# Editing a nanobody against a HicB-like antitoxin

The target was a bacterial protein containing a HicB-like antitoxin domain, and the binder was a nanobody of 126 residues.

Target sequence: MKIRAIIHSAEEGGYWAEVPALPGCVTEGDSIDETIDNLKDAVEGWLEVANQSRQPDAESEVVEIAV

Starting nanobody: EVQLVESGGGVVQPGGSLRLSCAASGFTSRFDFMHWVRQAPGKGPEWVSSINSFGNYILYADSVKGRFTISRDNSKNTLYLQMNSLRPEDTALYYCARTKHLISPELILLLGFDYSSQGTLVTVSS

Predicted complex (target, then binder):
Amino acid sequence: MKIRAIIHSAEEGGYWAEVPALPGCVTEGDSIDETIDNLKDAVEGWLEVANQSRQPDAESEVVEIAV
Amino acid sequence: EVQLVESGGGVVQPGGSLRLSCAASGFTSRFDFMHWVRQAPGKGPEWVSSINSFGNYILYADSVKGRFTISRDNSKNTLYLQMNSLRPEDTALYYCARTKHLISPELILLLGFDYSSQGTLVTVSS
């Protein structure tokens, strides 16, 4: 599965990147390759915390699915 | 050694203004995200605002939009929070924090910050 990222160059040098599907998932780097590597780490962190953030009610079940 | 030291807290009347500062030292990377977080008495921490290293990607909590302005001066390694139109519910311990990435403002408190300051008390009372 692939996710879309938008990479921006900064006037003072360097890059920053965001993932439109994951609000607030943003990182930076000195090169495009470094920024992409940092973004992969940021996406993993975002999804890990999002998986922990919602508490199910007593009438629901939590299951994990592979995608 | 990395340090974050905040200042500028105090007592102010409703409708008043304060400017908080957070001086950073010991960082070797110029890429970071800086955050303001507050904790009211008897409550858990609440994210207030975040800014990227370039100063061009900025987020605010809905409760402070239009009243607070985050900024940074990279030549002084200092983060700022200009707080205007202060309300009693803004009373809290305010601290600054630093992370390598921004990960959803609501969720960033669960991950913990790479570095955080001790906090400065802001009291808004008549």
């Amino acid at each position: 599965m692939k996710i879309r990222a938008i990479i921006h160059s900064a006037e003072e040098g360097g890059y920053w990147a965001e993932v439109p599907a994951l609000p607030g998932c943003v990182t930076e780097g000195d090169s495009i390759d470094e920024t992409i590597d940092n973004l992969k780490d940021a996406v993993e962190g975002w999804l890990e915390v999002a998986n922990q953030s919602r508490q199910p009610d007593a009438e629901s079940e939590v299951v994990e699915i592979a995608v | 050694e990395v340090q974050l030291v905040e200042s500028g807290g105090g007592v102010v009347q409703p409708g008043g203004s304060l400017r908080l500062s957070c001086a950073a030292s010991g960082f070797t990377s110029r890429f970071d995200f800086m955050h303001w977080v507050r904790q009211a008495p008897g409550k858990g921490p609440e994210w207030v605002s975040s800014i990227n290293s370039f100063g061009n990607y900025i987020l605010y909590a809905d409760s402070v939009k239009g009243r607070f302005t985050i900024s940074r001066d990279n030549s002084k390694n200092t983060l700022y929070l200009q707080m205007n139109s202060l309300r009693p519910e803004d009373t809290a311990l305010y601290y600054c924090a630093r992370t390598k990435h921004l990960i959803s403002p609501e969720l960033i408190l669960l991950l913990g910050f790479d570095y955080s300051s001790q906090g400065t008390l802001v009291t808004v009372s008549s």

Residues are numbered sequentially along each chain, not by an antibody scheme. The target site included two strand segments, one bearing W16 and the other running from C25 to G29, with loop residues G24 and D30 at either end of the latter. A helical surface from N38 to V49 completed it. All structures and outcomes here came from computational prediction of the interface, and none from laboratory measurement.

## Trial 1: I103V

The edit I103V removed a methyl group from a side chain in the binder's third binding loop, CDR3. The starting design had no reliable placement on the target, so I103 had no assignable partners. The modelled interaction stayed about the same. The variant's placement was also uncertain, and the start remained the running best.

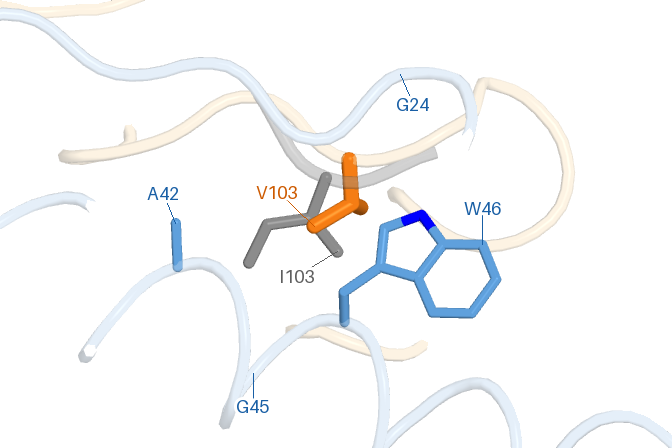
The I103V edit is shown with the old side chain in gray, the new one in orange, and target residues G24, A42, G45 and W46 in blue. Here and below, any dashes link polar atoms that lie close in one sampled model; the text goes by what most predictions agree on, which may be fewer bonds.

## Trial 2: F33A and L110F

This trial removed an aromatic ring from the first binding loop, CDR1, with F33A and added one to CDR3 with L110F. Neither old residue had defined contacts. Together the edits made no appreciable difference to the modelled interaction. The binder still lacked a settled position, and both were dropped.

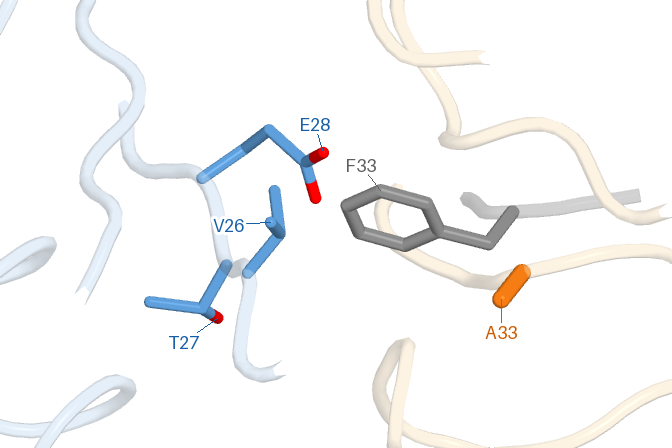
The F33A edit is shown with target residues V26, T27 and E28.

## Trial 3: L102I

In CDR3, L102, whose partners were undefined, became its isomer isoleucine. The modelled interaction was essentially unchanged. No dependable arrangement emerged, and leucine was retained.

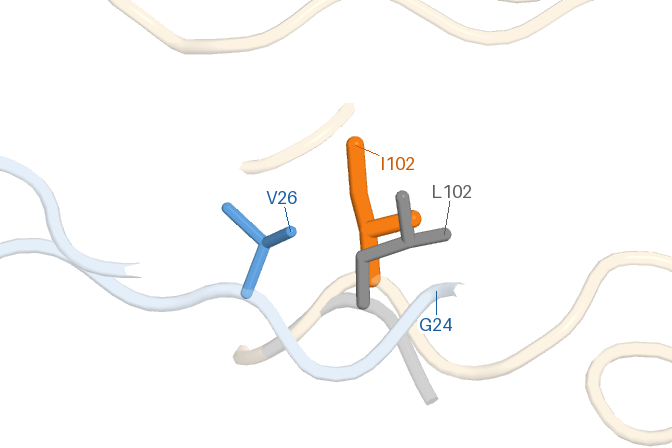
The L102I edit is shown with target residues G24 and V26.

## Trial 4: S104K

The edit S104K replaced a small CDR3 serine, also without assignable contacts, with a long, positively charged lysine. This left the modelled interaction much as before. The complex remained ill defined, and the edit was set aside.

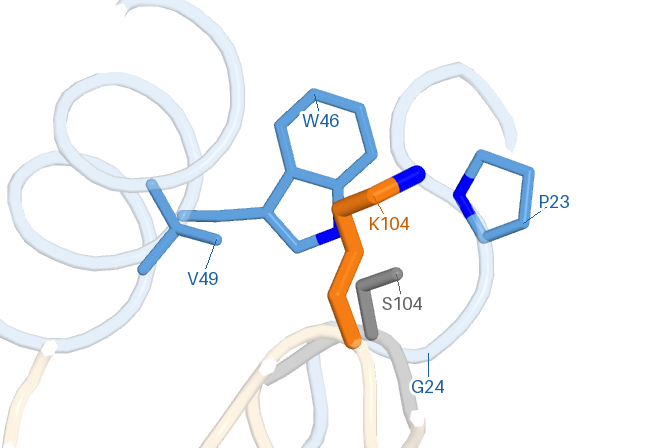
The S104K edit is shown with target residues P23, G24, W46 and V49.

## Trial 5: S29R

In CDR1, S29R introduced a positive charge at another serine with no established partner. The modelled interaction grew neither clearly stronger nor weaker. There was again no trustworthy interface to interpret, and the start remained the running best.

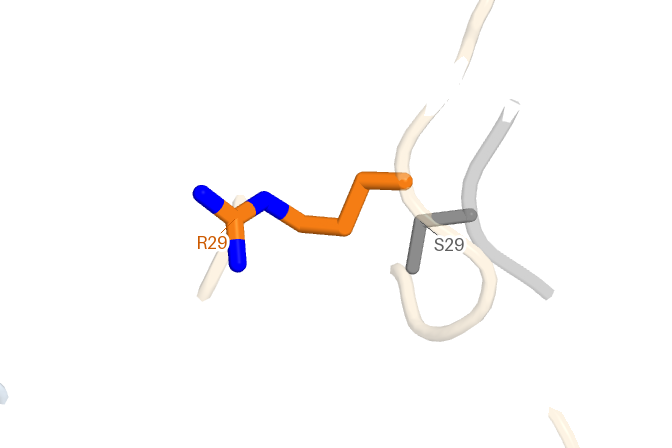
The S29R edit is shown, with no target residue close enough to be drawn.

## Trial 6: S104K and E106L

Here S104K was paired with E106L, which exchanged a CDR3 acid for a hydrophobic side chain. Neither old residue had defined contacts. The modelled interaction became far stronger, and this design became the running best.

The binder now had a definite position. Its K104 lay against target G24, with a hydrogen bond between their backbones, and its L106 touched target V49. Leucine plausibly suited that nonpolar helix surface better than glutamate, whose charge is costly to remove from water. Comparison with trial 4 showed that E106L mattered when K104 was present, but E106L was never tested alone.

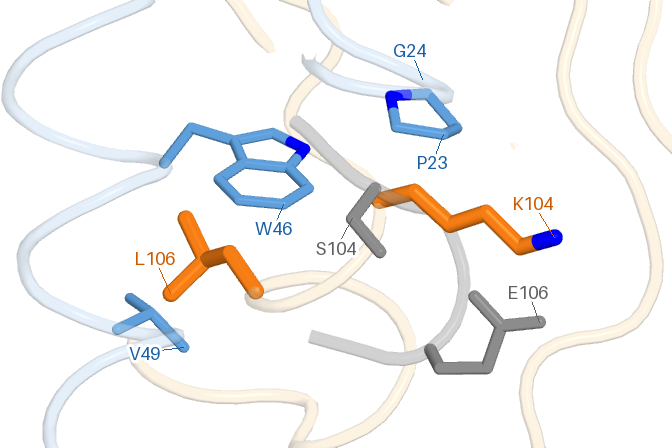
The S104K and E106L edits are shown with target residues P23, G24, W46 and V49.

## Trial 7: L102I

The edit L102I was now made in the new running best, where binder L102 rested against target G24 and formed a backbone-to-backbone hydrogen bond with target V26. The modelled interaction became far weaker, and the edit was rejected.

The binder could no longer be placed reliably. Isoleucine branches at its beta carbon, next to the main chain, and may have crowded the backbone pairing. The same edit had probably looked harmless in trial 3 because there was no settled interface to disrupt.

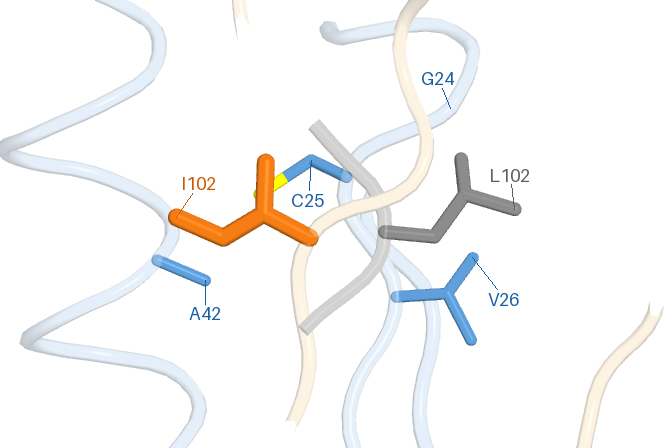
The L102I edit is shown with target residues G24, C25, V26 and A42.

## Trial 8: F33V

Binder F33, which lay across target V26, T27 and E28, was changed to valine. A much weaker modelled interaction resulted, so F33 stayed. The variant lost its defined position, suggesting that a short hydrophobic side chain could not cover the strand as the broad ring had.

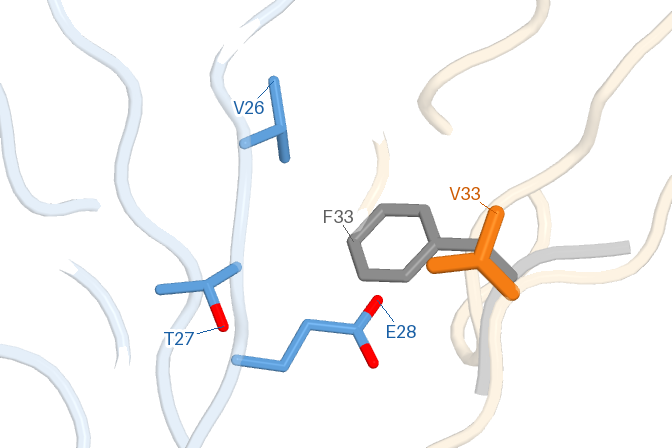
The F33V edit is shown with target residues V26, T27 and E28.

## Trial 9: K104T

Threonine replaced binder K104, which touched target G24 and bonded to its backbone. The modelled interaction weakened, and lysine was kept.

T104 preserved both interactions with G24, but binder N56, in the second binding loop, CDR2, lost contact with target W16. The local contacts did not explain the result, although the distant loss hinted at a shift of the binder.

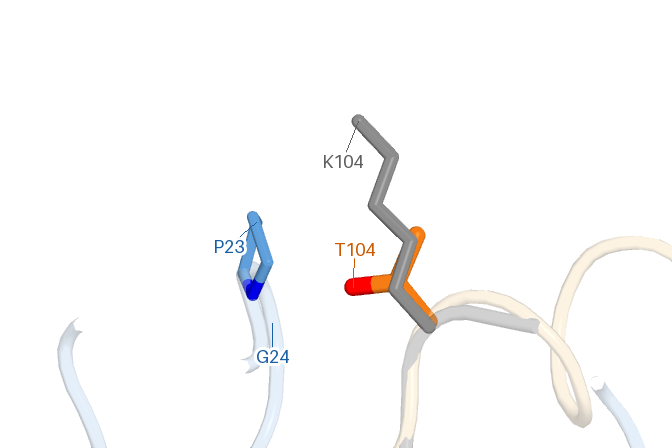
The K104T edit is shown with target residues P23 and G24.

## Trial 10: K104Y

The same lysine, paired with target G24, was next changed to tyrosine. Relative to the running best, the modelled interaction was weaker, and the edit was discarded.

The G24 contacts again survived, while binder R30 lost its hydrogen bond to the backbone of target G13. Since both a small branched residue and a large aromatic one fell short, lysine's flexibility or charge may have helped against this acidic target.

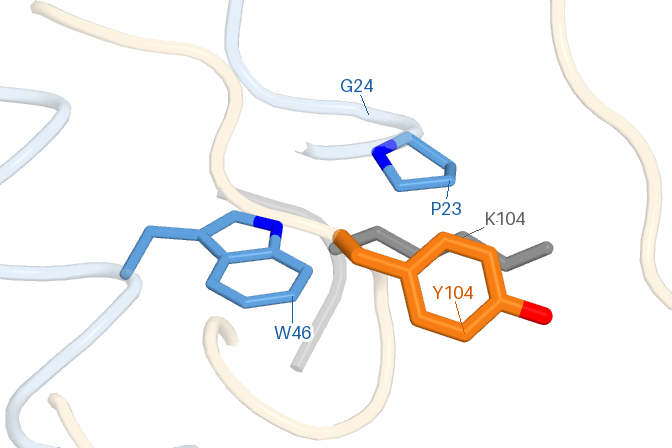
The K104Y edit is shown with target residues P23, G24 and W46.

## Trial 11: I108D

The edit I108D put an acid in place of a hydrophobic CDR3 residue that had no persistent contact with the target. The modelled interaction strengthened, and I108D joined the running best.

D108 made no lasting contact either, so the contacts offered no explanation. Aspartate may have suited a water-exposed position or favored a useful loop shape.

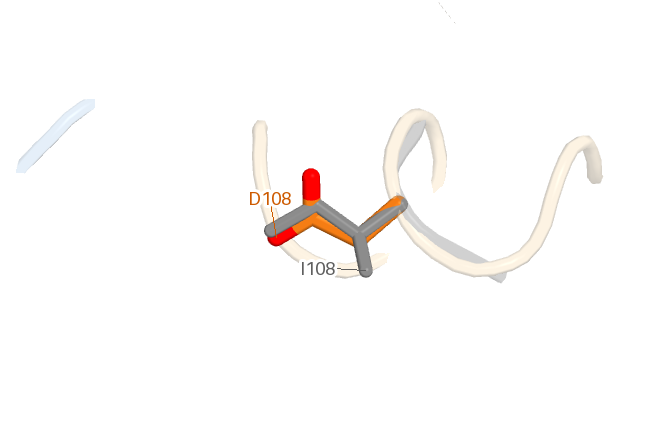
The I108D edit is shown, with no target residue near enough to be drawn.

## Trial 12: L102T

Binder L102, which touched target G24 and paired with the backbone of target V26, became threonine. This made the modelled interaction far weaker, and leucine stayed.

T102 kept the backbone hydrogen bond but lay against V26 instead of G24. That bond alone was evidently insufficient. Threonine and isoleucine are both beta-branched, so the two losses suggested a need for leucine's shape and reach.

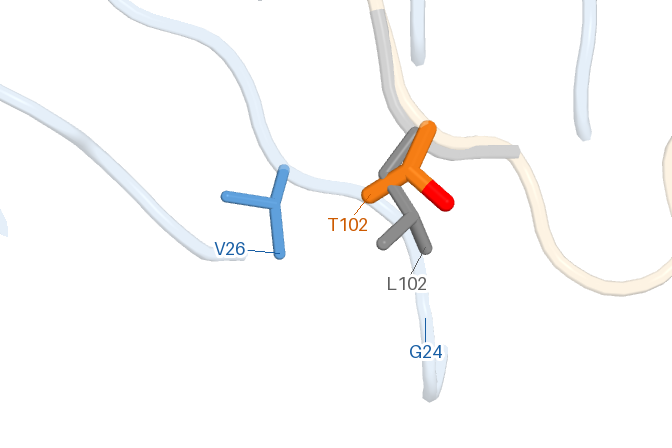
The L102T edit is shown with target residues G24 and V26.

## Trial 13: F31Q and F54M

Two binder rings were replaced at once by F31Q and F54M. F31 had touched target G14, E28, G29 and D30, while F54 in CDR2 had covered target A10, E12, Y15, W16 and E28. The modelled interaction weakened greatly, and neither edit was kept.

Q31 formed hydrogen bonds with target E34 and N38 instead. M54 reached only A10 and W16, and binder N56 lost its contact with W16. The new polar bonds apparently could not compensate for the lost aromatic packing, though the cost could not be divided between the edits.

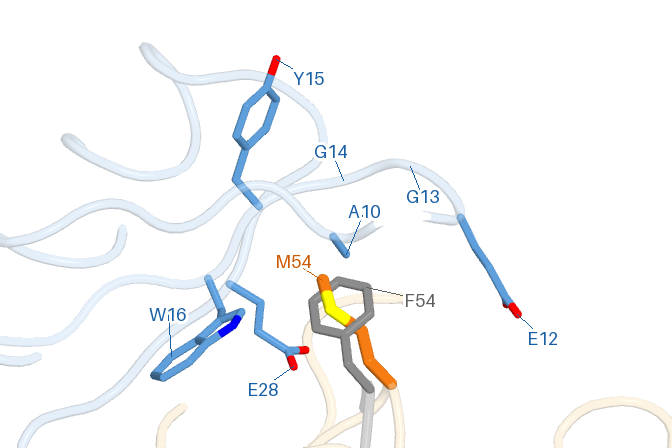
The F54M edit is shown with target residues including A10, E12, Y15, W16 and E28.

## Trial 14: F31V

The single edit F31V replaced the ring lying against target G14, E28, G29 and D30. The modelled interaction came out weaker, so F31 was retained.

V31 touched E28 and G29 but missed G14 and D30, and a new hydrogen bond from binder K100 to target N38 did not offset the change. Glycines leave the backbone exposed, and a flat ring probably covered that surface better than valine could.

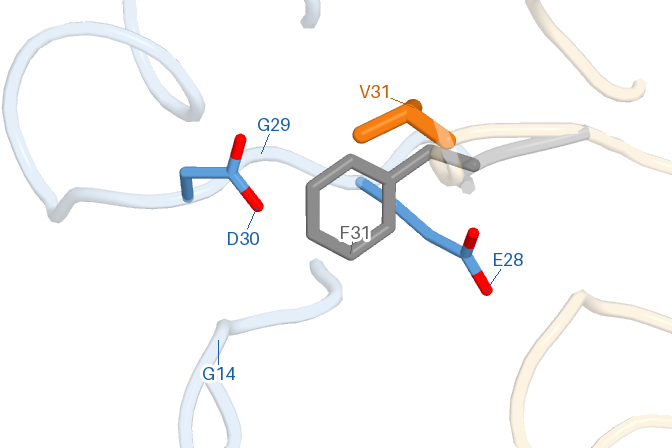
The F31V edit is shown with target residues G14, E28, G29 and D30.

## Trial 15: L110G

The edit L110G removed a CDR3 side chain that had no consistent partner on the target. A stronger modelled interaction followed, and this variant became the running best.

G110 had no steady partner either, so the effect was presumably indirect. Glycine may have let the loop turn more easily, or it may simply have removed an unneeded hydrophobic group.

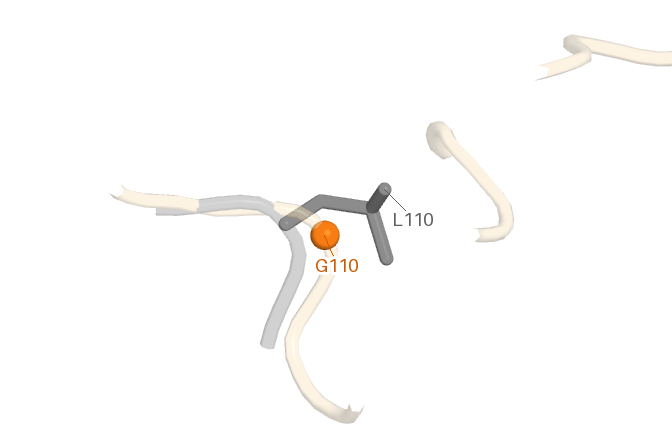
The L110G edit is shown, with no target residue close enough to appear.

## Trial 16: F33R

Arginine replaced binder F33, the ring spanning target V26, T27 and E28. The modelled interaction got weaker, and the running best was unchanged.

R33 formed a salt bridge with target E28, and binder K100 gained one with target D41. However, binder N52 lost its hydrogen bond to E28, and binder F31 and L102 lost contact with target G14 and G24, respectively. As with valine, removing the ring seemed to disturb the fit, and the added charge pairs did not make up for it.

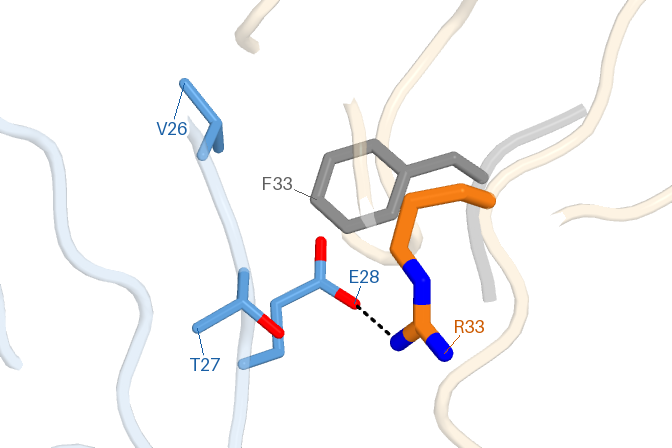
The F33R edit is shown with target residues V26, T27 and E28.

## The design with S104K, E106L, I108D and L110G

The best design overall carried these four CDR3 edits. Its modelled interaction was far stronger than that of the start, and its interface was predicted with moderate confidence.

Final nanobody: EVQLVESGGGVVQPGGSLRLSCAASGFTSRFDFMHWVRQAPGKGPEWVSSINSFGNYILYADSVKGRFTISRDNSKNTLYLQMNSLRPEDTALYYCARTKHLIKPLLDLGLGFDYSSQGTLVTVSS

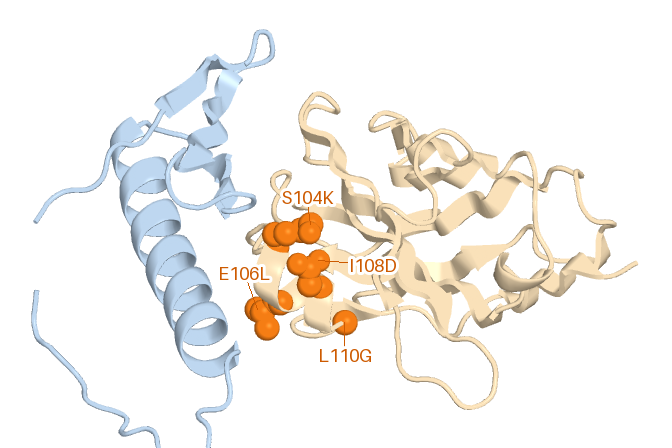
The final complex is shown with the target in pale blue, the binder in pale orange, and the side chains that differ from the start as orange spheres.

## What the target wanted from a binder

The predictions favored aromatic cover over the target's strands: binder F31 near G14 and G29, F33 across V26 to E28, and probably F54 beside W16, although that position was never edited alone. Binder N56 and Y57 also touched W16, while D32, N52 and S53 hydrogen-bonded to target E28, and R30 formed a salt bridge with target D30. These supporting positions were not varied.

In CDR3, the predictions favored leucine at 102 and lysine at 104, whose backbones paired with target V26 and G24, and a hydrophobic leucine at 106 against target V49. Binder H101 hydrogen-bonded to target T27 and D41, while I103 and P105 lay against target W46. At 108 and 110, which lacked steady contacts, aspartate and glycine were preferred to the original hydrophobic residues.

The predictions argued against beta-branched residues at 102, threonine or tyrosine at 104, and giving up the interface rings, even in exchange for new hydrogen bonds or salt bridges.